# Changing a nanobody against a CheX-like domain protein

The target is a chemotaxis phosphatase CheX-like domain-containing protein from Opitutae.

Target sequence: MDNADNPDSGLFAASVGFAGELNGVCYLFISDQFAYYISNRIIDTPIDKPDIDSVRDVCGELANMFAGTFKNALADMGLPSTLTIPTVIQGKRMAISTASTSLQTRYAFEVDSHSIYADLLLAEN

Starting nanobody, numbered sequentially rather than by an antibody scheme: QVQLVESGGALVQPGGSLRLSCAASGFTISGTLMRWYRQAPGKEREWVAGMIVGSSLTSYEDSVKGRFTISRDDARNTVYLQMNSLKPEDTAVYYCNVFYPPEYWGQGTQVTVSS

A model of the two together, with the target as the first chain:
Amino acid sequence: MDNADNPDSGLFAASVGFAGELNGVCYLFISDQFAYYISNRIIDTPIDKPDIDSVRDVCGELANMFAGTFKNALADMGLPSTLTIPTVIQGKRMAISTASTSLQTRYAFEVDSHSIYADLLLAEN
Amino acid sequence: QVQLVESGGALVQPGGSLRLSCAASGFTISGTLMRWYRQAPGKEREWVAGMIVGSSLTSYEDSVKGRFTISRDDARNTVYLQMNSLKPEDTAVYYCNVFYPPEYWGQGTQVTVSS
Repeated sequence: MDNADNPDSGLFAASVGFAGELNGVCYLFISDQFAYYISNRIIDTPIDKPDIDSVRDVCGELANMFAGTFKNALADMGLPSTLTIPTVIQGKRMAISTASTSLQTRYAFEVDSHSIYADLLLAEN
Repeated sequence: QVQLVESGGALVQPGGSLRLSCAASGFTISGTLMRWYRQAPGKEREWVAGMIVGSSLTSYEDSVKGRFTISRDDARNTVYLQMNSLKPEDTAVYYCNVFYPPEYWGQGTQVTVSS
């Protein structure tokens, strides 16, 4: 799965896996511009530019929040699951292989006029 | 805009069968978590059945297992609940639900099981 936005701009990809009756991974794709923007809004100490480790942590936390809402929806059906620790990578052009998944769905959000995509990739049982 | 419209609710005798439909618009159901809930008079809404559309994952509340079957028609963007061997305790308003941030609900369709 490729970055559908501008392939020459940088982005963060934050992933959280879930395992249980349903196995899969959630990817959250965040532009560099938005990642630094939202990190600066969340960090209580104003600075010109948050360091990269802080930005990665924020991206991971956002992925945790999305994955958690999906996990809660499954638990309501009696299908509990556990989440992995977020993995965050940064790059200019990223492709995610879909050969190992049977289903993928893209959820789209808008936060402060920025588009954010969450891809949910499910493994066939 | 995401919309779910249920249909197929009716009055039916005990032991009868009924098929409910949930027509979705504003999104493609494939890959989504679609669920059926029901609410009997004076009771809390309860989950009945769910599926991840396009996968083999389906789940049912214990009292409906073996009697109810959730299914879909991707071409019509519709989810179904086939209800067999209906009992008076199945009387309720049935609601379709999708996990699509945020969560969305249909208006409900009344199922009444009575002589």

Every structure described here, and every gain, loss or lack of change in binding, is a computational estimate rather than a measurement.

## G50S

What G50S is predicted to do to binding is weaken it greatly. In the parent sequence, Gly50 of CDR2 only grazes target Met77, and the mutant cannot be placed reliably on the target. Serine is small, but it adds a polar side chain where there was none, so this spot may lack the room. The starting nanobody remains the parent sequence.

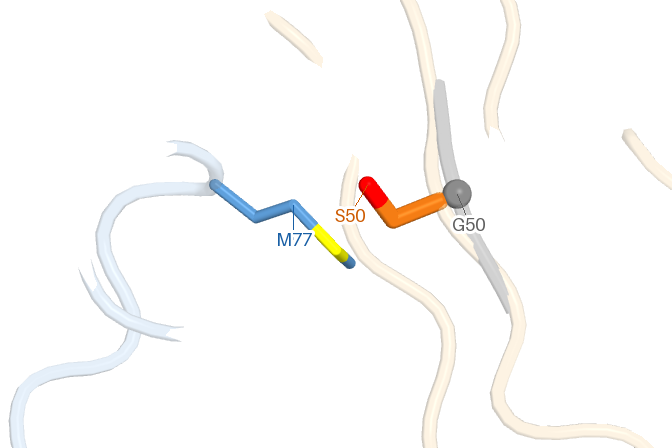
G50S beside target Met77, overlaid on the parent's pose, with the old side chain gray, the new one orange and target residues blue. Here and below, any dashes link polar atoms that lie close in one sampled model; only those that persist from model to model count as bonds in the text.

## I52A

With I52A, the binder is expected to bind far less tightly. Ile52 in CDR2 rests against the target's Leu22 and Leu122, and with alanine no convincing complex emerges. Alanine is nonpolar too, but much shorter, which suggests that this position needs enough bulk to reach the leucines. The change is dropped.

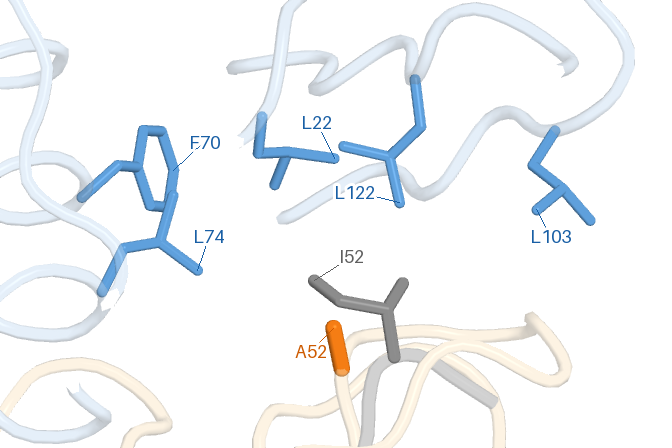
I52A with target Leu22, Phe70, Leu74, Leu103 and Leu122.

## V53Y+S59Y

Looking at V53Y+S59Y, the predicted binding verdict is strongly unfavorable. In CDR2, Val53 brushes target Leu103, while Ser59 hydrogen-bonds to the backbone of target Met77 and lies against Leu79. The mutant has no dependable pose. Either tyrosine ring could be too bulky for its site, but the pair cannot tell us which, and neither is kept.

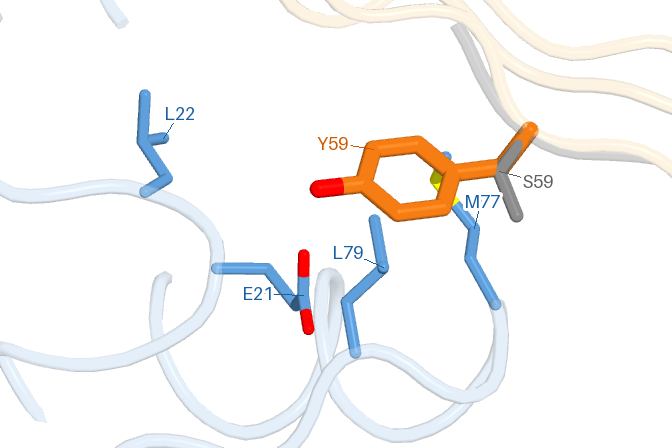
S59Y, overlaid on the parent's pose, with target Glu21, Leu22, Met77 and Leu79.

## L33G+I52T

L33G+I52T is a large predicted loss for binding. Leu33 in CDR1 sits on the target's helical residues Phe70, Ala73 and Met77. Glycine removes that side chain altogether, while threonine puts a hydroxyl where Ile52 meets the target's leucines. Both changes strip away nonpolar surface, a plausible reason why the mutant finds no clear binding position. The parent sequence stays.

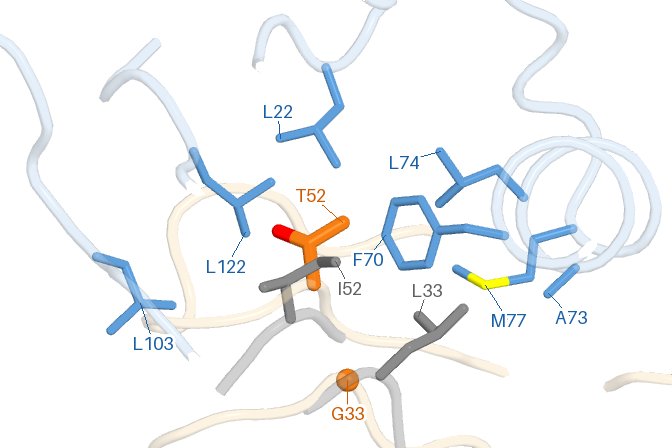
L33G+I52T, overlaid on the parent's pose, with target Leu22, Phe70, Ala73, Leu74, Met77, Leu103 and Leu122.

## G31Y+F99I

On this prediction, G31Y+F99I would make binding much weaker. Gly31 in CDR1 hydrogen-bonds through its backbone to target Thr105, and Phe99 in CDR3 covers target Thr69, Phe70 and Ala73. The mutant's placement is too uncertain to read new contacts from. Tyrosine might disturb the CDR1 backbone, or isoleucine might be a poor substitute for a flat ring. Both are set aside.

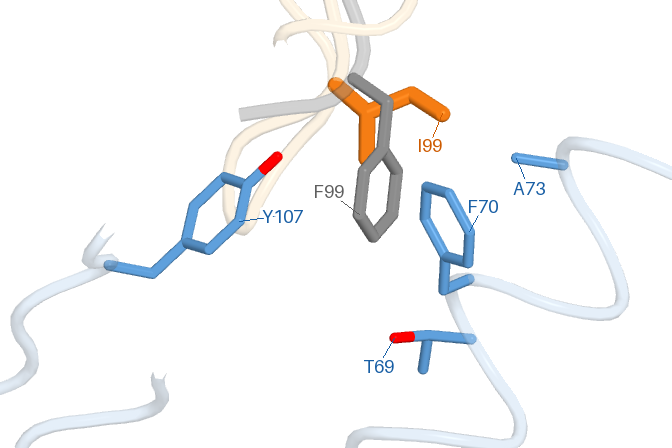
F99I, overlaid on the parent's pose, with target Thr69, Phe70, Ala73 and Tyr107.

## L33S+L57H

L33S+L57H registers a steep drop in predicted affinity. Leu33 serves the target's helical patch, and Leu57 in CDR2 leans on the target's loop residues Leu22 and Leu79. With both replaced, no trustworthy pose remains. Polar groups are costly to bury without hydrogen-bond partners, which could count against either change. Both leucines stay.

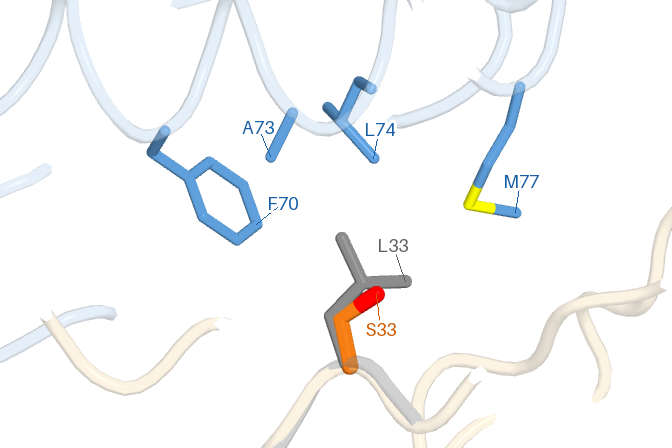
L33S, overlaid on the parent's pose, with target Phe70, Ala73, Leu74 and Met77.

## L33M+S56G

What L33M+S56G does to modelled binding is weaken it sharply, and the pair is discarded. Ser56 in CDR2 only skims target Glu124 and Asn125, and methionine keeps position 33 nonpolar, yet the mutant does not settle into a credible complex. The old contacts do not explain this. Leucine's branched shape may matter, or glycine may loosen CDR2.

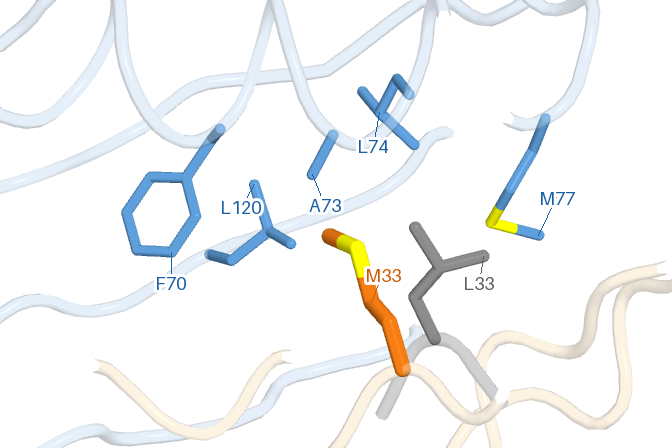
L33M with target Phe70, Ala73, Leu74, Met77 and Leu120.

## I52L

With I52L, the binder is expected to bind about as tightly. Leucine keeps isoleucine's contacts with target Leu22 and Leu122 and also reaches Leu103. Elsewhere, binder Ser59 gains packing against target Met77, while binder Pro101 loses target Phe109. Set beside I52A, this suggests that nonpolar bulk matters more here than the exact branching. With no clear advantage to leucine, Ile52 stays.

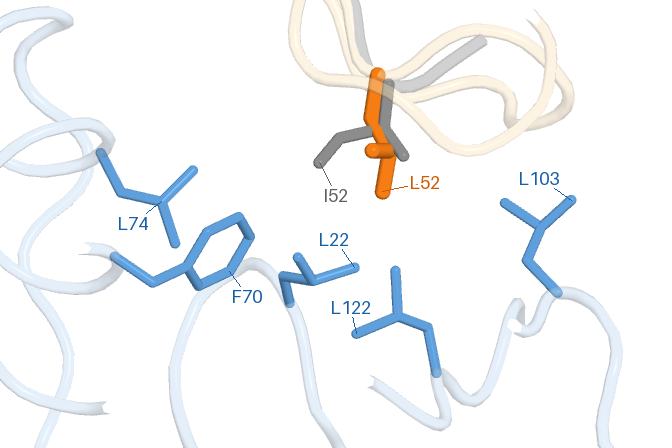
I52L with target Leu22, Phe70, Leu74, Leu103 and Leu122.

## G54Y+P101V

Looking at G54Y+P101V, the computed verdict on binding is very unfavorable. Gly54 in CDR2 lies just within reach of target Leu103, and Pro101 in CDR3 rests on target Tyr107 and Phe109. The mutant yields no reliable pose. Glycine permits tight turns that a large residue can disrupt, but valine's part in the result is unknown. Neither change is retained.

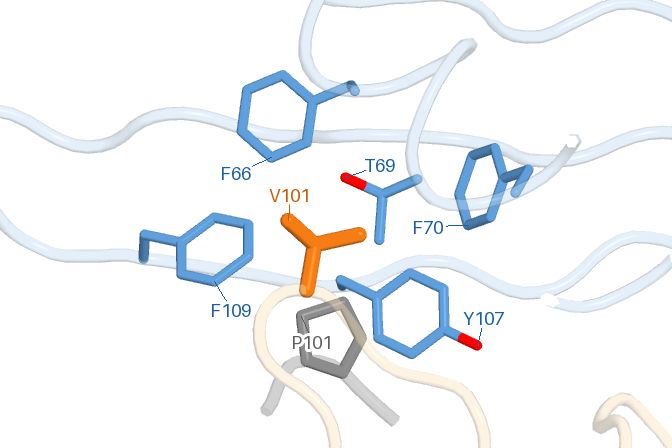
P101V with target Phe66, Thr69, Phe70, Tyr107 and Phe109.

## P101I

P101I is a large predicted gain for binding. Where proline touched target Tyr107 and Phe109, isoleucine keeps Phe109 and reaches the helical residues Phe66 and Thr69. Its binder neighbor Tyr100 now meets target Phe109 and hydrogen-bonds to the backbone of Ala108, and binder Ser59 adds packing on target Met77.

Isoleucine probably fills the space between the target's helix and strand better, and removing proline's backbone constraint may help Tyr100 settle. This single change earns the credit, and the mutant becomes the parent sequence.

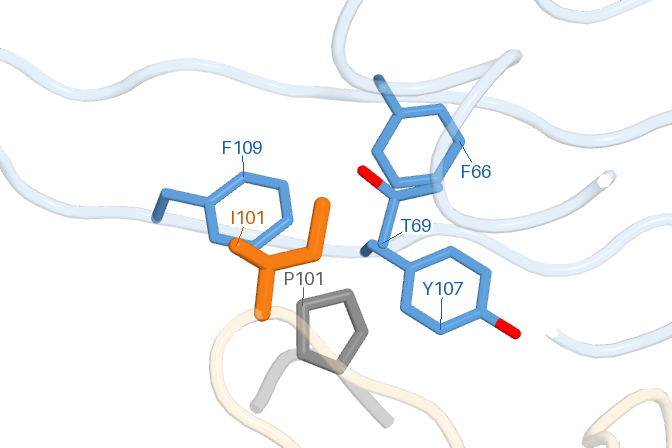
P101I with target Phe66, Thr69, Tyr107 and Phe109.

## T32R+S59R

On this prediction, T32R+S59R would make binding stronger. Thr32 in CDR1 made only glancing contact with target Thr105 and Tyr107. Arginine lies against both and hydrogen-bonds to the backbone of Arg106. At binder position 59, arginine gives up serine's hydrogen bond to target Met77, keeps the packing on Met77 and Leu79, and forms a salt bridge with Glu21.

Arginine's nonpolar stem and charged tip seem to suit both sites, although their contributions cannot be separated. Both changes join P101I in the parent sequence.

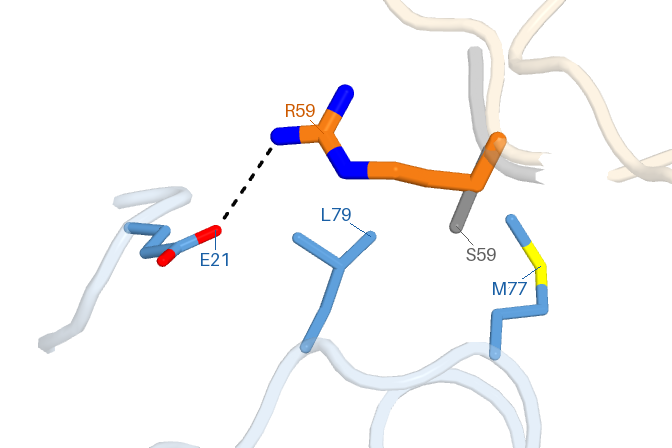
S59R with target Glu21, Met77 and Leu79.

## I52P+G54F

For I52P+G54F, predicted affinity falls a long way. In the current parent sequence, Ile52 contacts target Leu122 and Gly54 has no consistent partner. The mutant cannot be positioned with confidence. Proline shortens the side chain and restricts the backbone, while phenylalanine again replaces Gly54 with a ring, so either might distort CDR2. The pair is dropped.

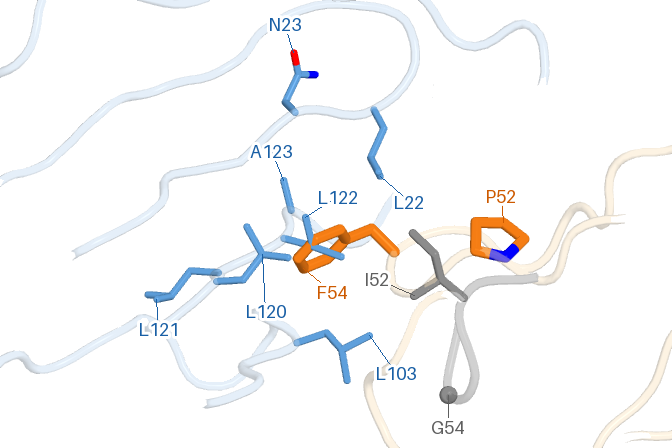
I52P+G54F, overlaid on the parent's pose, with target Leu22, Asn23, Leu103, Leu120, Leu121, Leu122 and Ala123.

## Y100R

What Y100R is expected to do to binding is weaken it. Tyr100 in CDR3 nestles against target Tyr107 and Phe109 and hydrogen-bonds to the backbone of Ala108. Arginine holds no lasting contact with the target. This aromatic stretch of strand apparently suits a ring better than a flexible, charged chain, and tyrosine stays.

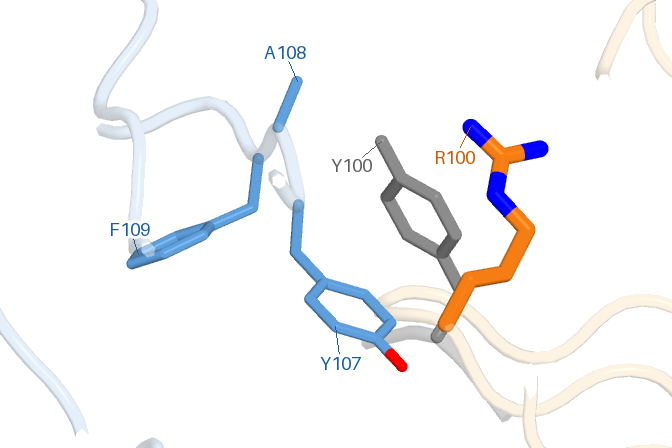
Y100R with target Tyr107, Ala108 and Phe109.

## V53R+I101A

With V53R+I101A, the binder is expected to bind much less tightly. Arg53 presses on target Leu103 more fully than valine did, but Ala101 touches only target Phe109, giving up Phe66 and Thr69. Binder Tyr100 loses its hydrogen bond, Phe99 loses target Ala73, and binder Leu57 loses target Leu79.

Binder Arg35 gains packing on target Ala73 and a salt bridge to Asp76, which also hydrogen-bonds with binder Tyr37. These additions evidently do not compensate. The shortened residue 101 is a likely contributor, though it is not isolated, and neither change is kept.

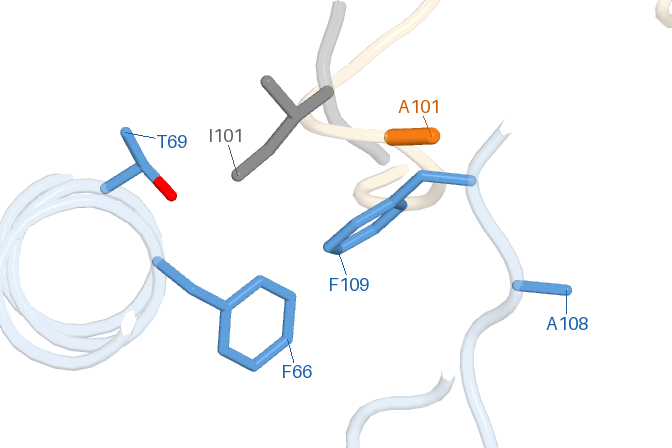
I101A with target Phe66, Thr69, Ala108 and Phe109.

## R32L+L57H

Looking at R32L+L57H, the predicted binding verdict is unfavorable. Leu32 preserves the packing on target Thr105 and Tyr107, but its side chain cannot hydrogen-bond, and the link to the Arg106 backbone disappears. His57 keeps target Leu22 and loses Leu79, while binder Ile52 regains target Leu22. Either loss could account for the decline, and the parent sequence is unchanged.

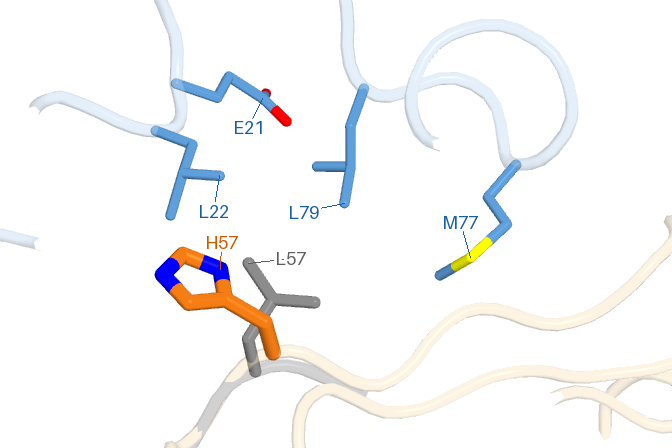
L57H with target Glu21, Leu22, Met77 and Leu79.

## R32T+I101P

R32T+I101P is a large computed loss for binding. These reversions leave S59R as the only difference from the start. Thr32 merely grazes target Thr105, without the bond to Arg106, and Pro101 meets target Phe66 and Tyr107 but not Thr69. Binder Phe99 loses target Ala73, and Tyr100 loses target Phe109. Binder Arg35 gains target Ala73 and the Asp76 salt bridge, again without rescuing the mutant. Arg32 and Ile101 stay.

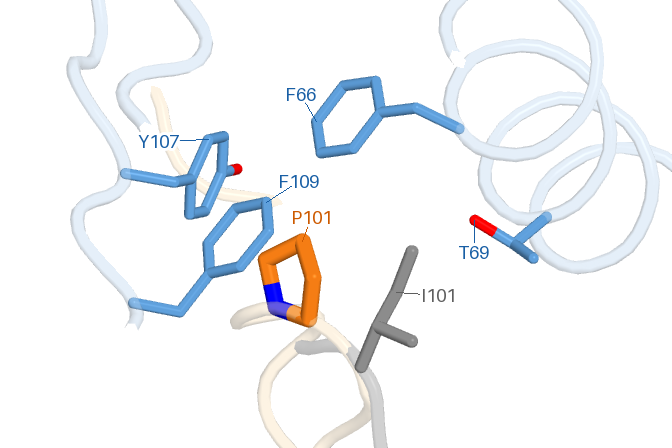
I101P with target Phe66, Thr69, Tyr107 and Phe109.

## R32A+Y100D

On this prediction, R32A+Y100D would make binding weaker. Ala32 scarcely reaches target Thr105, and Asp100 retains target Tyr107 but not Phe109. The hydrogen bonds to the target backbone at Arg106 and Ala108 both vanish. The shorter side chains probably loosen the binder's hold on this strand, and neither is adopted.

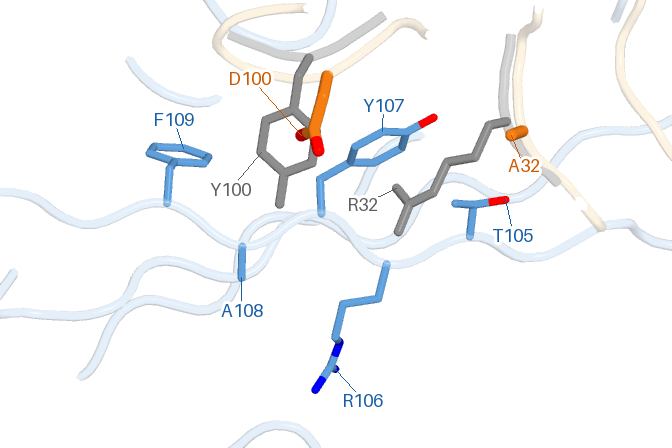
R32A+Y100D with target Thr105, Arg106, Tyr107, Ala108 and Phe109.

## S55H+E103D

S55H+E103D brings a rise in predicted affinity. Ser55 in CDR2 only brushed target Leu103, whereas histidine lies against target Leu22 and Glu124 and hydrogen-bonds to the backbone of Ala123. The binder's own residue 103, in CDR3, has no persistent target contact as either glutamate or aspartate.

The contacts point to histidine, whose ring can both pack and hydrogen-bond, although an indirect effect of E103D remains possible. Both changes enter the parent sequence.

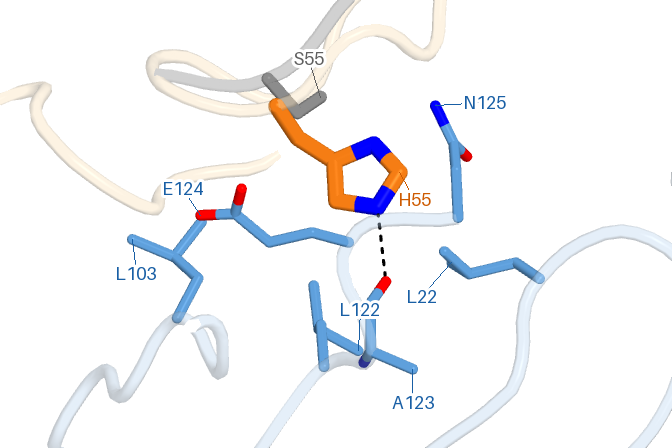
S55H with target Leu22, Leu103, Leu122, Ala123, Glu124 and Asn125.

## V53A+Y100R

What V53A+Y100R does to predicted binding is weaken it. Ala53 grazes target Leu103 much as valine did, while Arg100 again gives up all of tyrosine's contacts. Binder Leu33 also loses target Phe70, and Leu57 loses target Leu22. Y100R was unfavorable alone and could be enough to explain this, so alanine's effect is unclear. Neither change is kept.

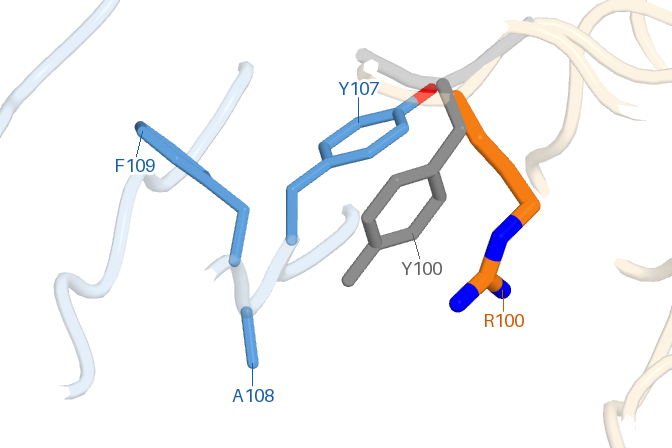
Y100R with target Tyr107, Ala108 and Phe109.

## The resulting nanobody

The best design carries T32R+S55H+S59R+P101I+E103D. It is predicted to bind far better than the start, with a confidently modelled interface.

Final sequence: QVQLVESGGALVQPGGSLRLSCAASGFTISGRLMRWYRQAPGKEREWVAGMIVGHSLTRYEDSVKGRFTISRDDARNTVYLQMNSLKPEDTAVYYCNVFYIPDYWGQGTQVTVSS

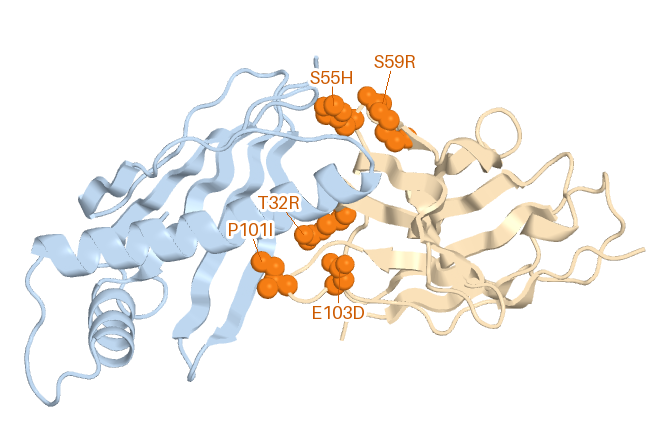
The whole final complex, with the target pale blue, the binder pale orange and side chains that differ from the start as orange spheres.

## What this target wants from a binder

The predictions favor nonpolar cover for the target's helical face. Binder Leu33 sits on target Phe70 and Met77, with binder Arg35 and Trp47 also against Met77. In CDR3, Phe99 spans target Phe66, Thr69, Phe70, Ala73 and Tyr107, and Ile101 meets target Phe66, Thr69 and Phe109. Isoleucine over proline at 101 is the best-supported improvement. In CDR2, the target's leucines favor isoleucine or leucine at 52, and the retained Leu57 covers target Leu22 and Leu79.

Around this core, the predictions favor side chains that both pack and make a polar contact. Binder Tyr100, Arg32 and His55 reach the target backbone at Ala108, Arg106 and Ala123, respectively, and binder Arg59 pairs with target Glu21. Binder Gly31 adds a backbone hydrogen bond to target Thr105. The arginines and histidine arrived in paired changes, so their individual worth is less certain.

The clearest things to avoid in the binder are serine in place of Gly50, alanine at 52 and arginine at 100. On paired evidence only, the predictions also discourage replacing Leu33, Leu57 or Phe99, shortening Arg32 or Ile101, and putting a ring at Gly54. A salt bridge to target Asp76 appears to be no substitute for the packing lost alongside it.